Designing a nanobody against phosphoribosyl-ATP pyrophosphatase

A charged protein surface is already well served by water, and a binder that covers it must replace the interactions it displaces. The site considered here, on phosphoribosyl-ATP pyrophosphatase from Lactiplantibacillus plantarum, poses this problem in a mixed form: its largely helical surface sets acidic side chains among lysines and aromatic rings.

The target sequence is: MQNMEELYELIKQRKATPKKGSYTDYLFTKGLDKILKKVGEESTEVIVAAKNPGDDELTYETADLLYHVLVLLVERGVSFDQIKQELAKREGKMSDYKDRPEIKNL

The binder, a nanobody (VHH), starts as: QLQLVESGGGLVQAGGSMRLSCAASGTFFIRYLGWHRQAPGKQRELVAKIRFDFEEYDDSVKGRFTISRDNTKNTVYLQMNSLKVEDTAVYYCAARAGSLSGPYYWGQGTQVTVSS

A model of the two together, with the target as the first chain:
Amino acid sequence: MQNMEELYELIKQRKATPKKGSYTDYLFTKGLDKILKKVGEESTEVIVAAKNPGDDELTYETADLLYHVLVLLVERGVSFDQIKQELAKREGKMSDYKDRPEIKNL
Amino acid sequence: QLQLVESGGGLVQAGGSMRLSCAASGTFFIRYLGWHRQAPGKQRELVAKIRFDFEEYDDSVKGRFTISRDNTKNTVYLQMNSLKVEDTAVYYCAARAGSLSGPYYWGQGTQVTVSS
């Protein structure tokens, strides 16, 4: 898996063509409330991991959280392009004066 | 609490195949499932792991071993093909539930012996 957008597309494909027994299929079968619970749990694990020395635990928990956020976006029908557009708006406000309307892609 | 039961080990000729199974019991959500092995006189080493739907392999087994998971049965499998004498080891199933700072759960191990 090379980047977040590729991961989003893989998750979307897994929803459309379920693999029986997979974790992704389990989440979509259980639905929104289960996915939300997982996002909360993984957020807590990131917080705990950040207090520990070393990078490996924080890296794993952060990747776990991001994975579940992408599952949430797919479940709710929010495209990854919508996320990119929102971030691009913020980049312009942070990086450029308001009289320059250029928006860079992420 | 989490219990892990391995099965499927035994004696096999070099070049052969074998499939290991690890059944997990309990009500925990299992974040990590993996296979480790320990050859005589060596440290226990990771062979393959599956995190959610993502697989990772040690370089020594890439292309020969396949890890898979069935969440409906809470079971992980290790398909071992093109076995070599150096694959001889006790194979352990390992899992984590909850936090990464929480305990590793280990099975009792199953012997795999590859004869020339």

Residues are numbered sequentially along each chain, not by an antibody scheme. All structures and effects on binding are computed, and none is measured. Each variant is made from, and compared with, the best design so far, called the parent.

1. Ser99→Ala, in the binder's CDR3, ranks slightly lower than the starting design. The change removes a hydroxyl group, but neither sequence can be placed reliably on the target, so no contact explains the difference. The starting design remains the parent.

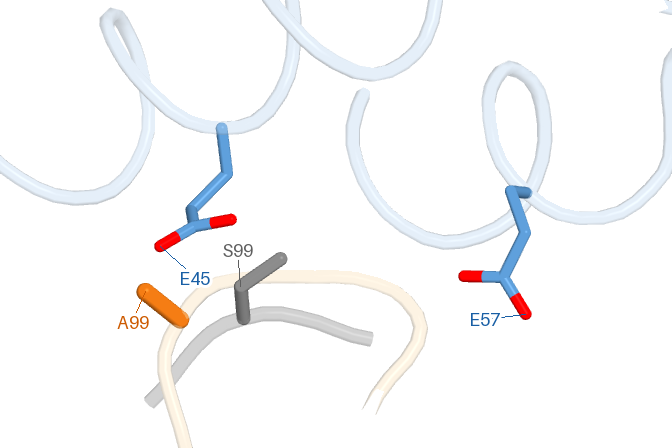
Ser99→Ala is shown with target Glu45 and Glu57, with the old side chain in gray, the new one in orange and target residues in blue. Only one of the repeated predictions is pictured each time, with dashes for its possible hydrogen bonds; only those that persist from model to model count as bonds in the text.

2. Lys49→Thr and Phe52→Val, made together in CDR2, leave computed binding about the same. A positive charge and an aromatic ring give way to small branched side chains. The binder's position is still uncertain, so little can be learned about either residue, and neither change is kept.

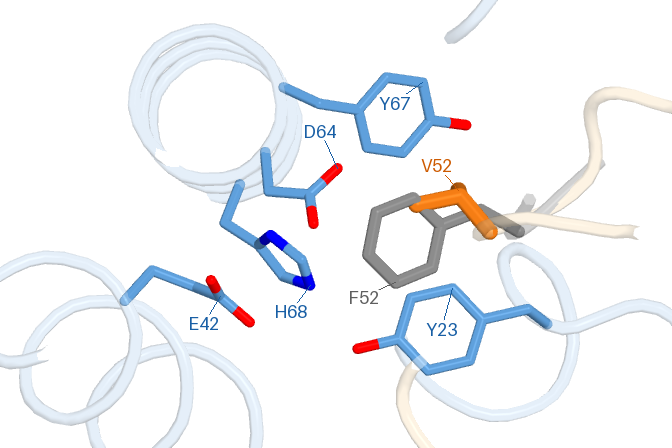
Phe52→Val is shown with target Tyr23, Glu42, Asp64, Tyr67 and His68.

3. Phe29→Asp in CDR1, combined with Ser99→Ala in CDR3, gives a slightly better predicted binder, which becomes the parent. A credible complex now emerges. Asp29 hydrogen-bonds to target Tyr26 and forms a salt bridge with target Lys34, although it lies near the like charge of target Glu41. The backbone of Ala99 hydrogen-bonds to target Glu45. Since Ala99 alone does not help, the gain probably comes from Asp29, whose carboxylate offers polar pairing that phenylalanine cannot.

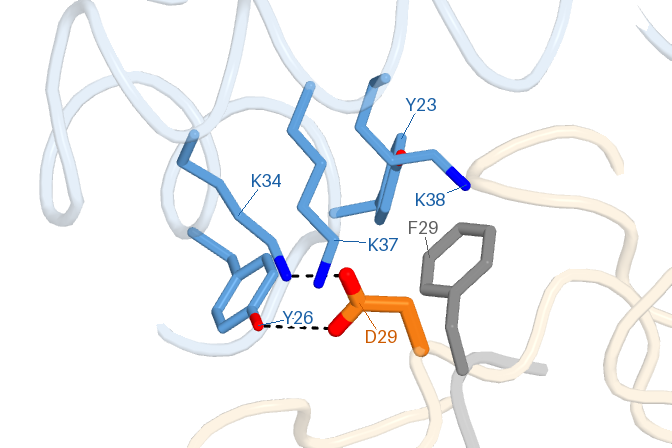
Phe29→Asp is shown with target Tyr23, Tyr26, Lys34, Lys37 and Lys38.

4. With Asp29→Ser in CDR1 and Glu55→Pro in CDR2, computed binding goes down slightly. The binder loses its defined placement, and the parent stands. Serine cannot reproduce the salt bridge from Asp29 to target Lys34. Glu55 has no consistent target partner, but proline could distort its loop, so either change may be responsible.

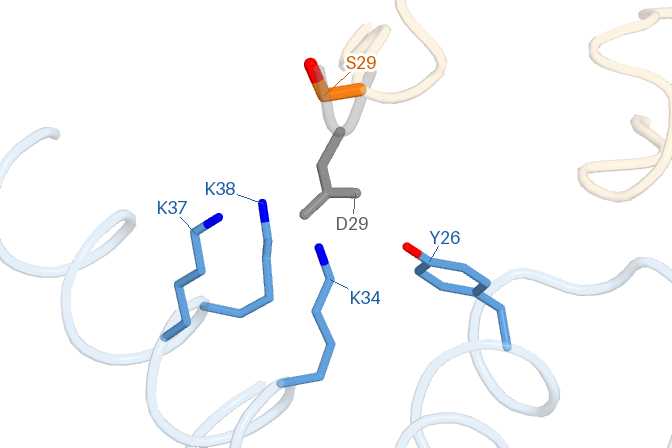
Asp29→Ser is shown with target Tyr26, Lys34, Lys37 and Lys38.

5. Asp53→Ser, in CDR2, is predicted to impair binding and is not kept. In the parent, Asp53 rests against target Ser22 and Tyr23 and hydrogen-bonds to the backbone of Tyr23 and Thr24, as well as to the Thr24 side chain. With serine, no dependable complex is obtained. A carboxylate is well suited to accepting hydrogen bonds from neighbouring backbone amides, and the shorter, neutral serine probably cannot hold this anchor.

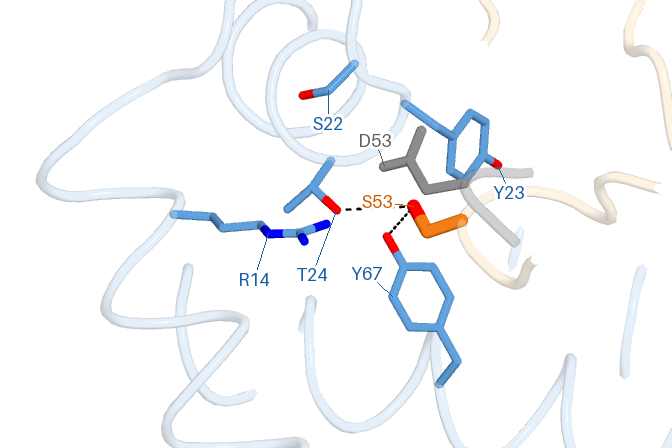
Asp53→Ser is shown with target Arg14, Ser22, Tyr23, Thr24 and Tyr67.

6. The CDR3 pair Gly98→Lys and Ala99→Tyr ranks level with the parent. Gly98 only grazes target Glu45, and Lys98 does little more with target Glu41 and Glu45. Tyr99 lies against Glu45, where Ala99 makes a backbone hydrogen bond. Elsewhere, binder Leu100 gains contact with target Tyr60, while binder Asp29 exchanges its bonds to target Tyr26 and Lys34 for a salt bridge with Lys38. These shifts may offset one another, and both changes are dropped.

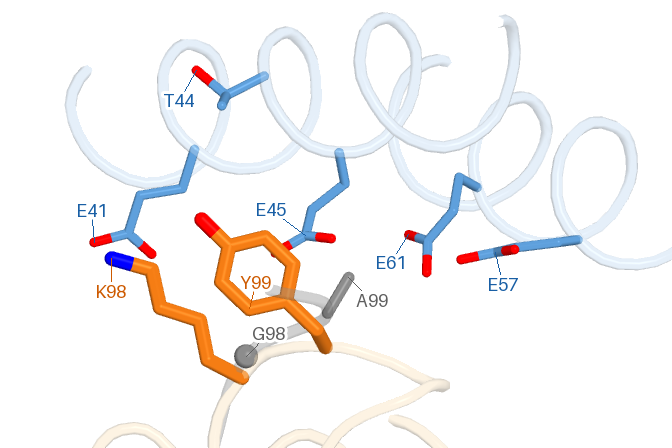
Gly98→Lys and Ala99→Tyr are shown with target Glu41, Thr44, Glu45, Glu57 and Glu61.

7. Leu100→Ile, in CDR3, has no clear effect on predicted binding. Leucine brushes target Glu45 and Val48, whereas isoleucine settles against target Glu57, Tyr60 and Glu61. Binder Lys49 and Glu56 gain hydrogen bonds to that tyrosine, and binder Asn71 loses contact with target Tyr26. The rearrangement brings no net advantage, so leucine stays.

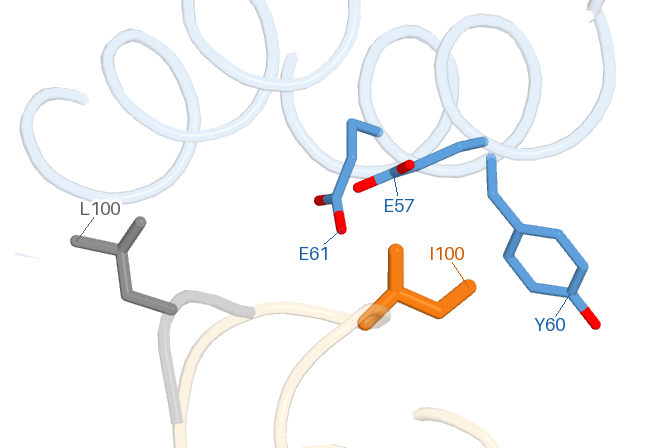
Leu100→Ile is shown with target Glu57, Tyr60 and Glu61, with the old binder superimposed on the new pose.

8. After Glu56→Ser in CDR2, computed binding is essentially unchanged. Neither side chain engages the target consistently, which may explain the tolerance. Binder Arg51 gains a hydrogen bond to target Tyr60, and binder Asp53 and Phe54 pack against target Thr24 and Met1, respectively. Binder Asp29 loses its hydrogen bond to target Tyr26. The parent is retained.

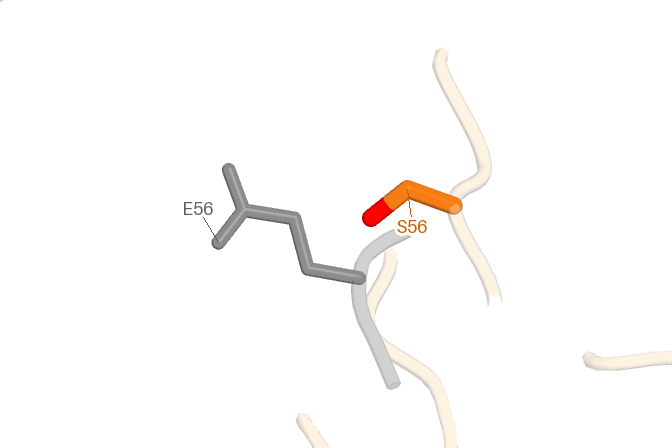
Glu56→Ser is shown with no target residue near enough to draw.

9. The variant carrying Arg51→Ile and Asp53→Ser, both in CDR2, is expected to be a weaker binder and is discarded. The parent's Arg51 lies against target Tyr60 and forms salt bridges with target Glu61 and Asp64, while Asp53 holds the target segment from Ser22 to Thr24. Without them, the binder has no well-defined position. Because Asp53→Ser is harmful alone, this result cannot establish the cost of losing arginine.

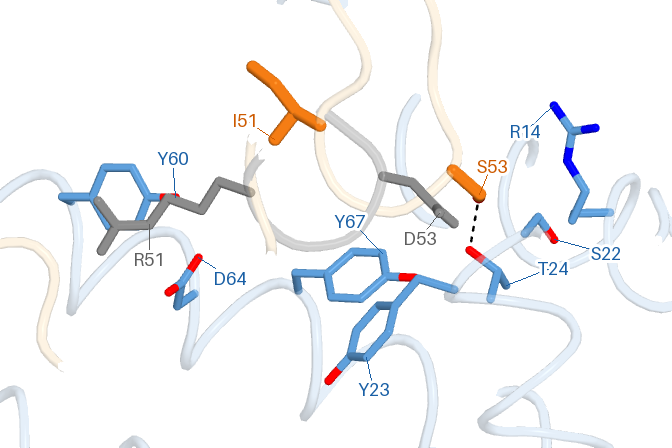
Arg51→Ile and Asp53→Ser are shown with target residues including Ser22, Tyr23, Thr24, Tyr60 and Asp64.

10. Tyr104→Thr, in CDR3, ranks about the same as the parent and is not adopted. Neither residue makes a lasting target contact. Binder Asp29 gains a salt bridge with target Lys37 but loses its bond to Tyr26, and binder Arg31 approaches the like charge of target Lys38. Target Tyr60 gains a hydrogen bond with binder Glu56 while losing its packing with binder Arg51. These indirect effects appear to balance.

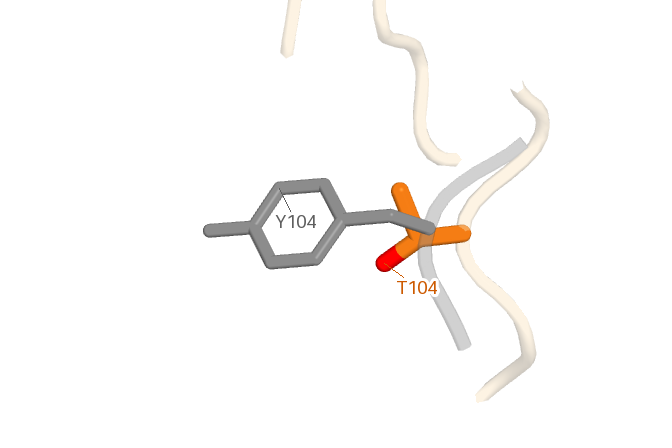
Tyr104→Thr is shown without target residues, none being close enough to draw.

11. Phe52→Tyr, in CDR2, is predicted neither to improve nor to impair binding. Both rings sit against target Tyr23, Asp64 and His68, and the added hydroxyl hydrogen-bonds to target Glu42. That bond may only repay the cost of removing water from its partners. Binder Arg31 also moves near target Lys38, and binder Arg51 loses its packing with target Tyr60. The change is not kept.

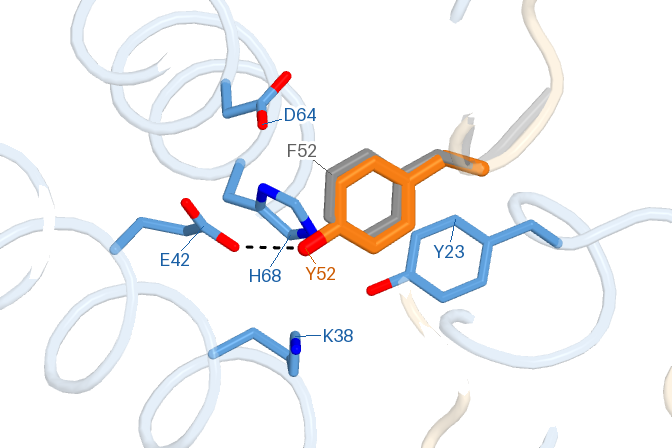
Phe52→Tyr is shown with target Tyr23, Lys38, Glu42, Asp64 and His68.

12. Phe52→Leu, at the same position, ranks higher and gives the new parent. Leucine keeps the contacts with target Tyr23 and His68 and, in this model, touches Tyr67 in place of Asp64. The gain comes even though binder Arg31 again nears target Lys38. Leucine may fit among these target rings better than phenylalanine or tyrosine does. The earlier valine is no fair comparison, since it accompanies another change in a binder with no settled placement.

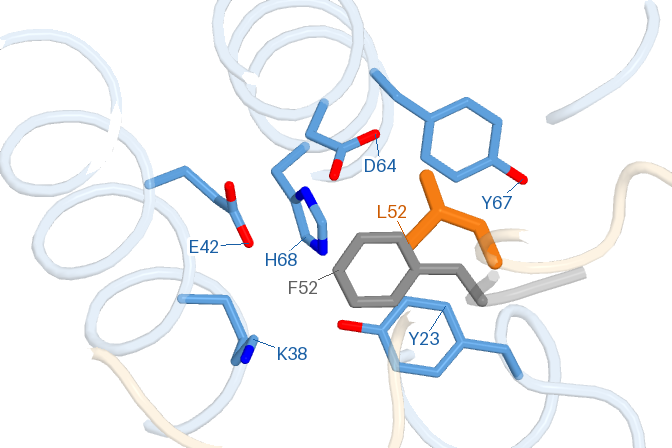
Phe52→Leu is shown with target Tyr23, Lys38, Glu42, Asp64, Tyr67 and His68.

13. With Arg31→Lys in CDR1, computed binding goes up, and the change is carried forward. Arginine forms salt bridges with target Glu42, Glu45 and Glu61 but sits close to target Lys38. Lysine keeps the packing against Glu42 and the bridges to Glu42 and Glu61, pairs with target Asp64 instead of Glu45, and avoids the close approach to Lys38. As the charge is conserved, the benefit probably lies in placing a more compact cation among the acids.

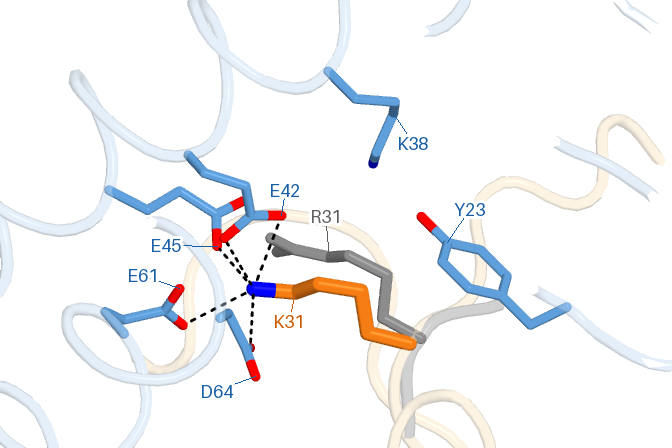
Arg31→Lys is shown with target Tyr23, Lys38, Glu42, Glu45, Glu61 and Asp64.

14. Phe28→Asp, in CDR1, yields a predicted binder comparable to the parent. Phe28 has no regular target contact, while Asp28 makes a backbone hydrogen bond to target Tyr26, which need not involve its charge. Binder Arg96 gains a salt bridge with target Glu57, and binder Ala99 meets target Glu45 and Glu61. However, packing is lost between binder Lys31 and target Glu42, and between binder Leu100 and target Glu57, a contact the parent has by now acquired. Phenylalanine stays.

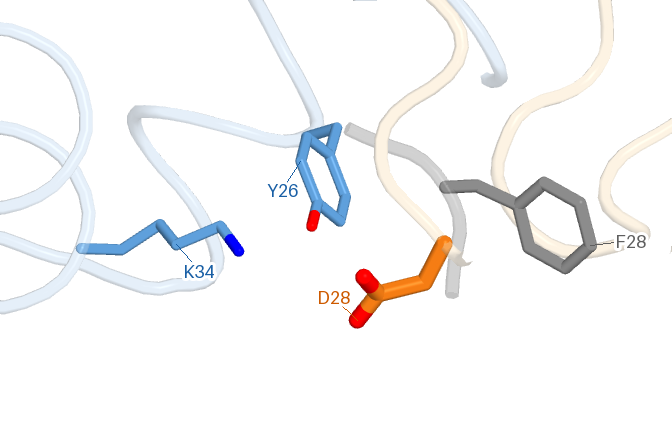
Phe28→Asp is shown with target Tyr26 and Lys34.

15. Gly98→His, in CDR3, leaves the ranking much as it is. Where glycine scarcely reaches target Glu45, histidine lies against target Tyr23 and Lys38. Binder Asp29 pairs with Lys38 and escapes target Glu41, while binder Lys31 and Arg51 pack against target Asp64. Binder Lys31 and Leu100 again lose their packing with target Glu42 and Glu57, perhaps cancelling these gains, and the parent stands.

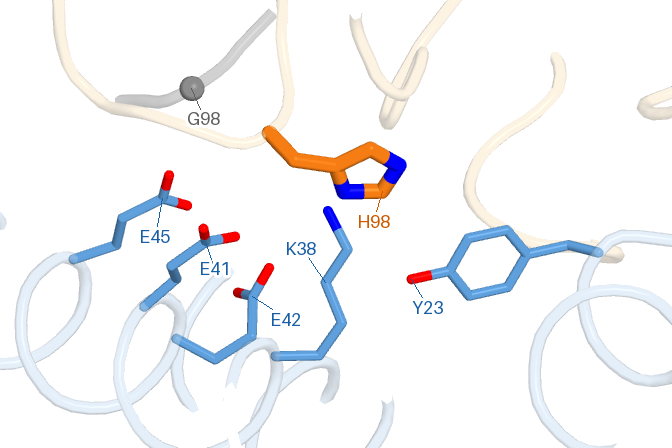
Gly98→His is shown with target Tyr23, Lys38, Glu41, Glu42 and Glu45.

16. The Gly98→Asn variant is expected to bind about as well as the parent. Its amide hydrogen-bonds to target Glu41 and Glu42, contacts that glycine lacks. Binder Asp29 gains a salt bridge with target Lys38, and binder Phe54 reaches target Leu7 and Leu10, but the same packing by binder Lys31 and Leu100 is lost. Added contacts at position 98 seem to be paid for elsewhere, and glycine is retained.

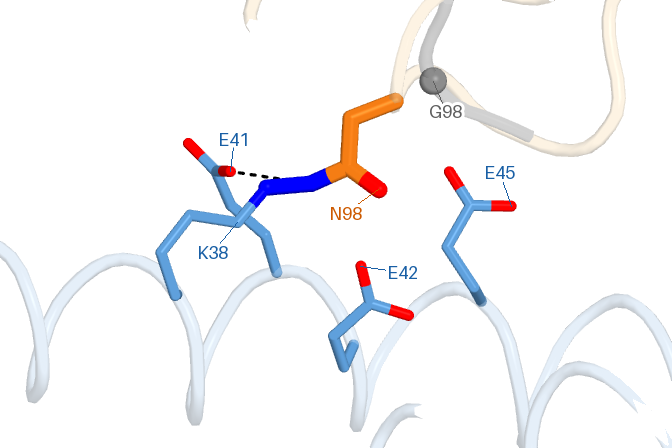
Gly98→Asn is shown with target Lys38, Glu41, Glu42 and Glu45.

17. Arg51→Leu, in CDR2, makes a poorer predicted binder and is not kept. Leucine preserves the contact with target Tyr60 but cannot form arginine's salt bridges with target Glu61 and Asp64. Binder Leu100 also parts from target Glu57. New contacts from binder Phe54, Glu55 and Asn71 to target Leu7, Lys19 and Tyr23, respectively, do not compensate. This single change suggests that Arg51 contributes through charge pairing, which hydrophobic contact alone does not replace.

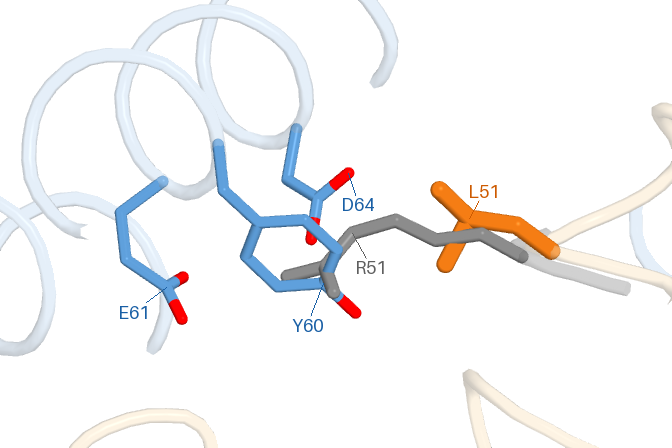
Arg51→Leu is shown with target Tyr60, Glu61 and Asp64.

The best design overall is variant 13, which carries Phe29→Asp, Arg31→Lys, Phe52→Leu and Ser99→Ala. It ranks far higher than the starting design, although its interface is predicted with only moderate confidence.

Its sequence is: QLQLVESGGGLVQAGGSMRLSCAASGTFDIKYLGWHRQAPGKQRELVAKIRLDFEEYDDSVKGRFTISRDNTKNTVYLQMNSLKVEDTAVYYCAARAGALSGPYYWGQGTQVTVSS

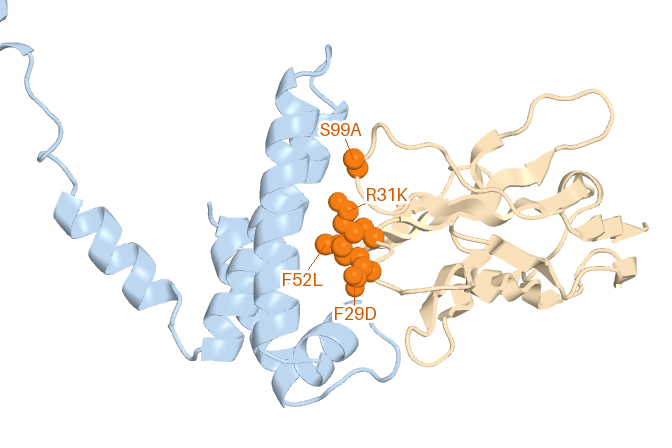
The whole final complex is shown with the target in pale blue, the binder in pale orange and the side chains that differ from the start as orange spheres.

For this target, the predictions favor a binder whose CDR1 and CDR2 match the surface charge patch by patch. The acidic cluster of target Glu42, Glu61 and Asp64 is best met by cations, with lysine preferred to arginine at binder position 31 and arginine preferred to leucine at 51. Aspartate is favored at binder position 53, where it grips the target backbone at Tyr23 and Thr24, and probably at 29, facing target Tyr26 and Lys34. At binder position 52, leucine suits target Tyr23, Tyr67 and His68 better than either aromatic residue tried.

Around this core, binder Phe54 and the framework residues Arg69 and Asn71 lie against target tyrosines. In CDR3, the Ala99 backbone bonds to target Glu45, and an aliphatic side chain at position 100 covers target Glu57, Tyr60 and Glu61. The predictions give no reward for the larger residues tried at binder positions 98 and 99, or for the changes at 28, 56 and 104, even when new contacts appear. They argue against removing the charge of binder Arg51 or Asp53, and they suggest keeping the cation at position 31 clear of target Lys38.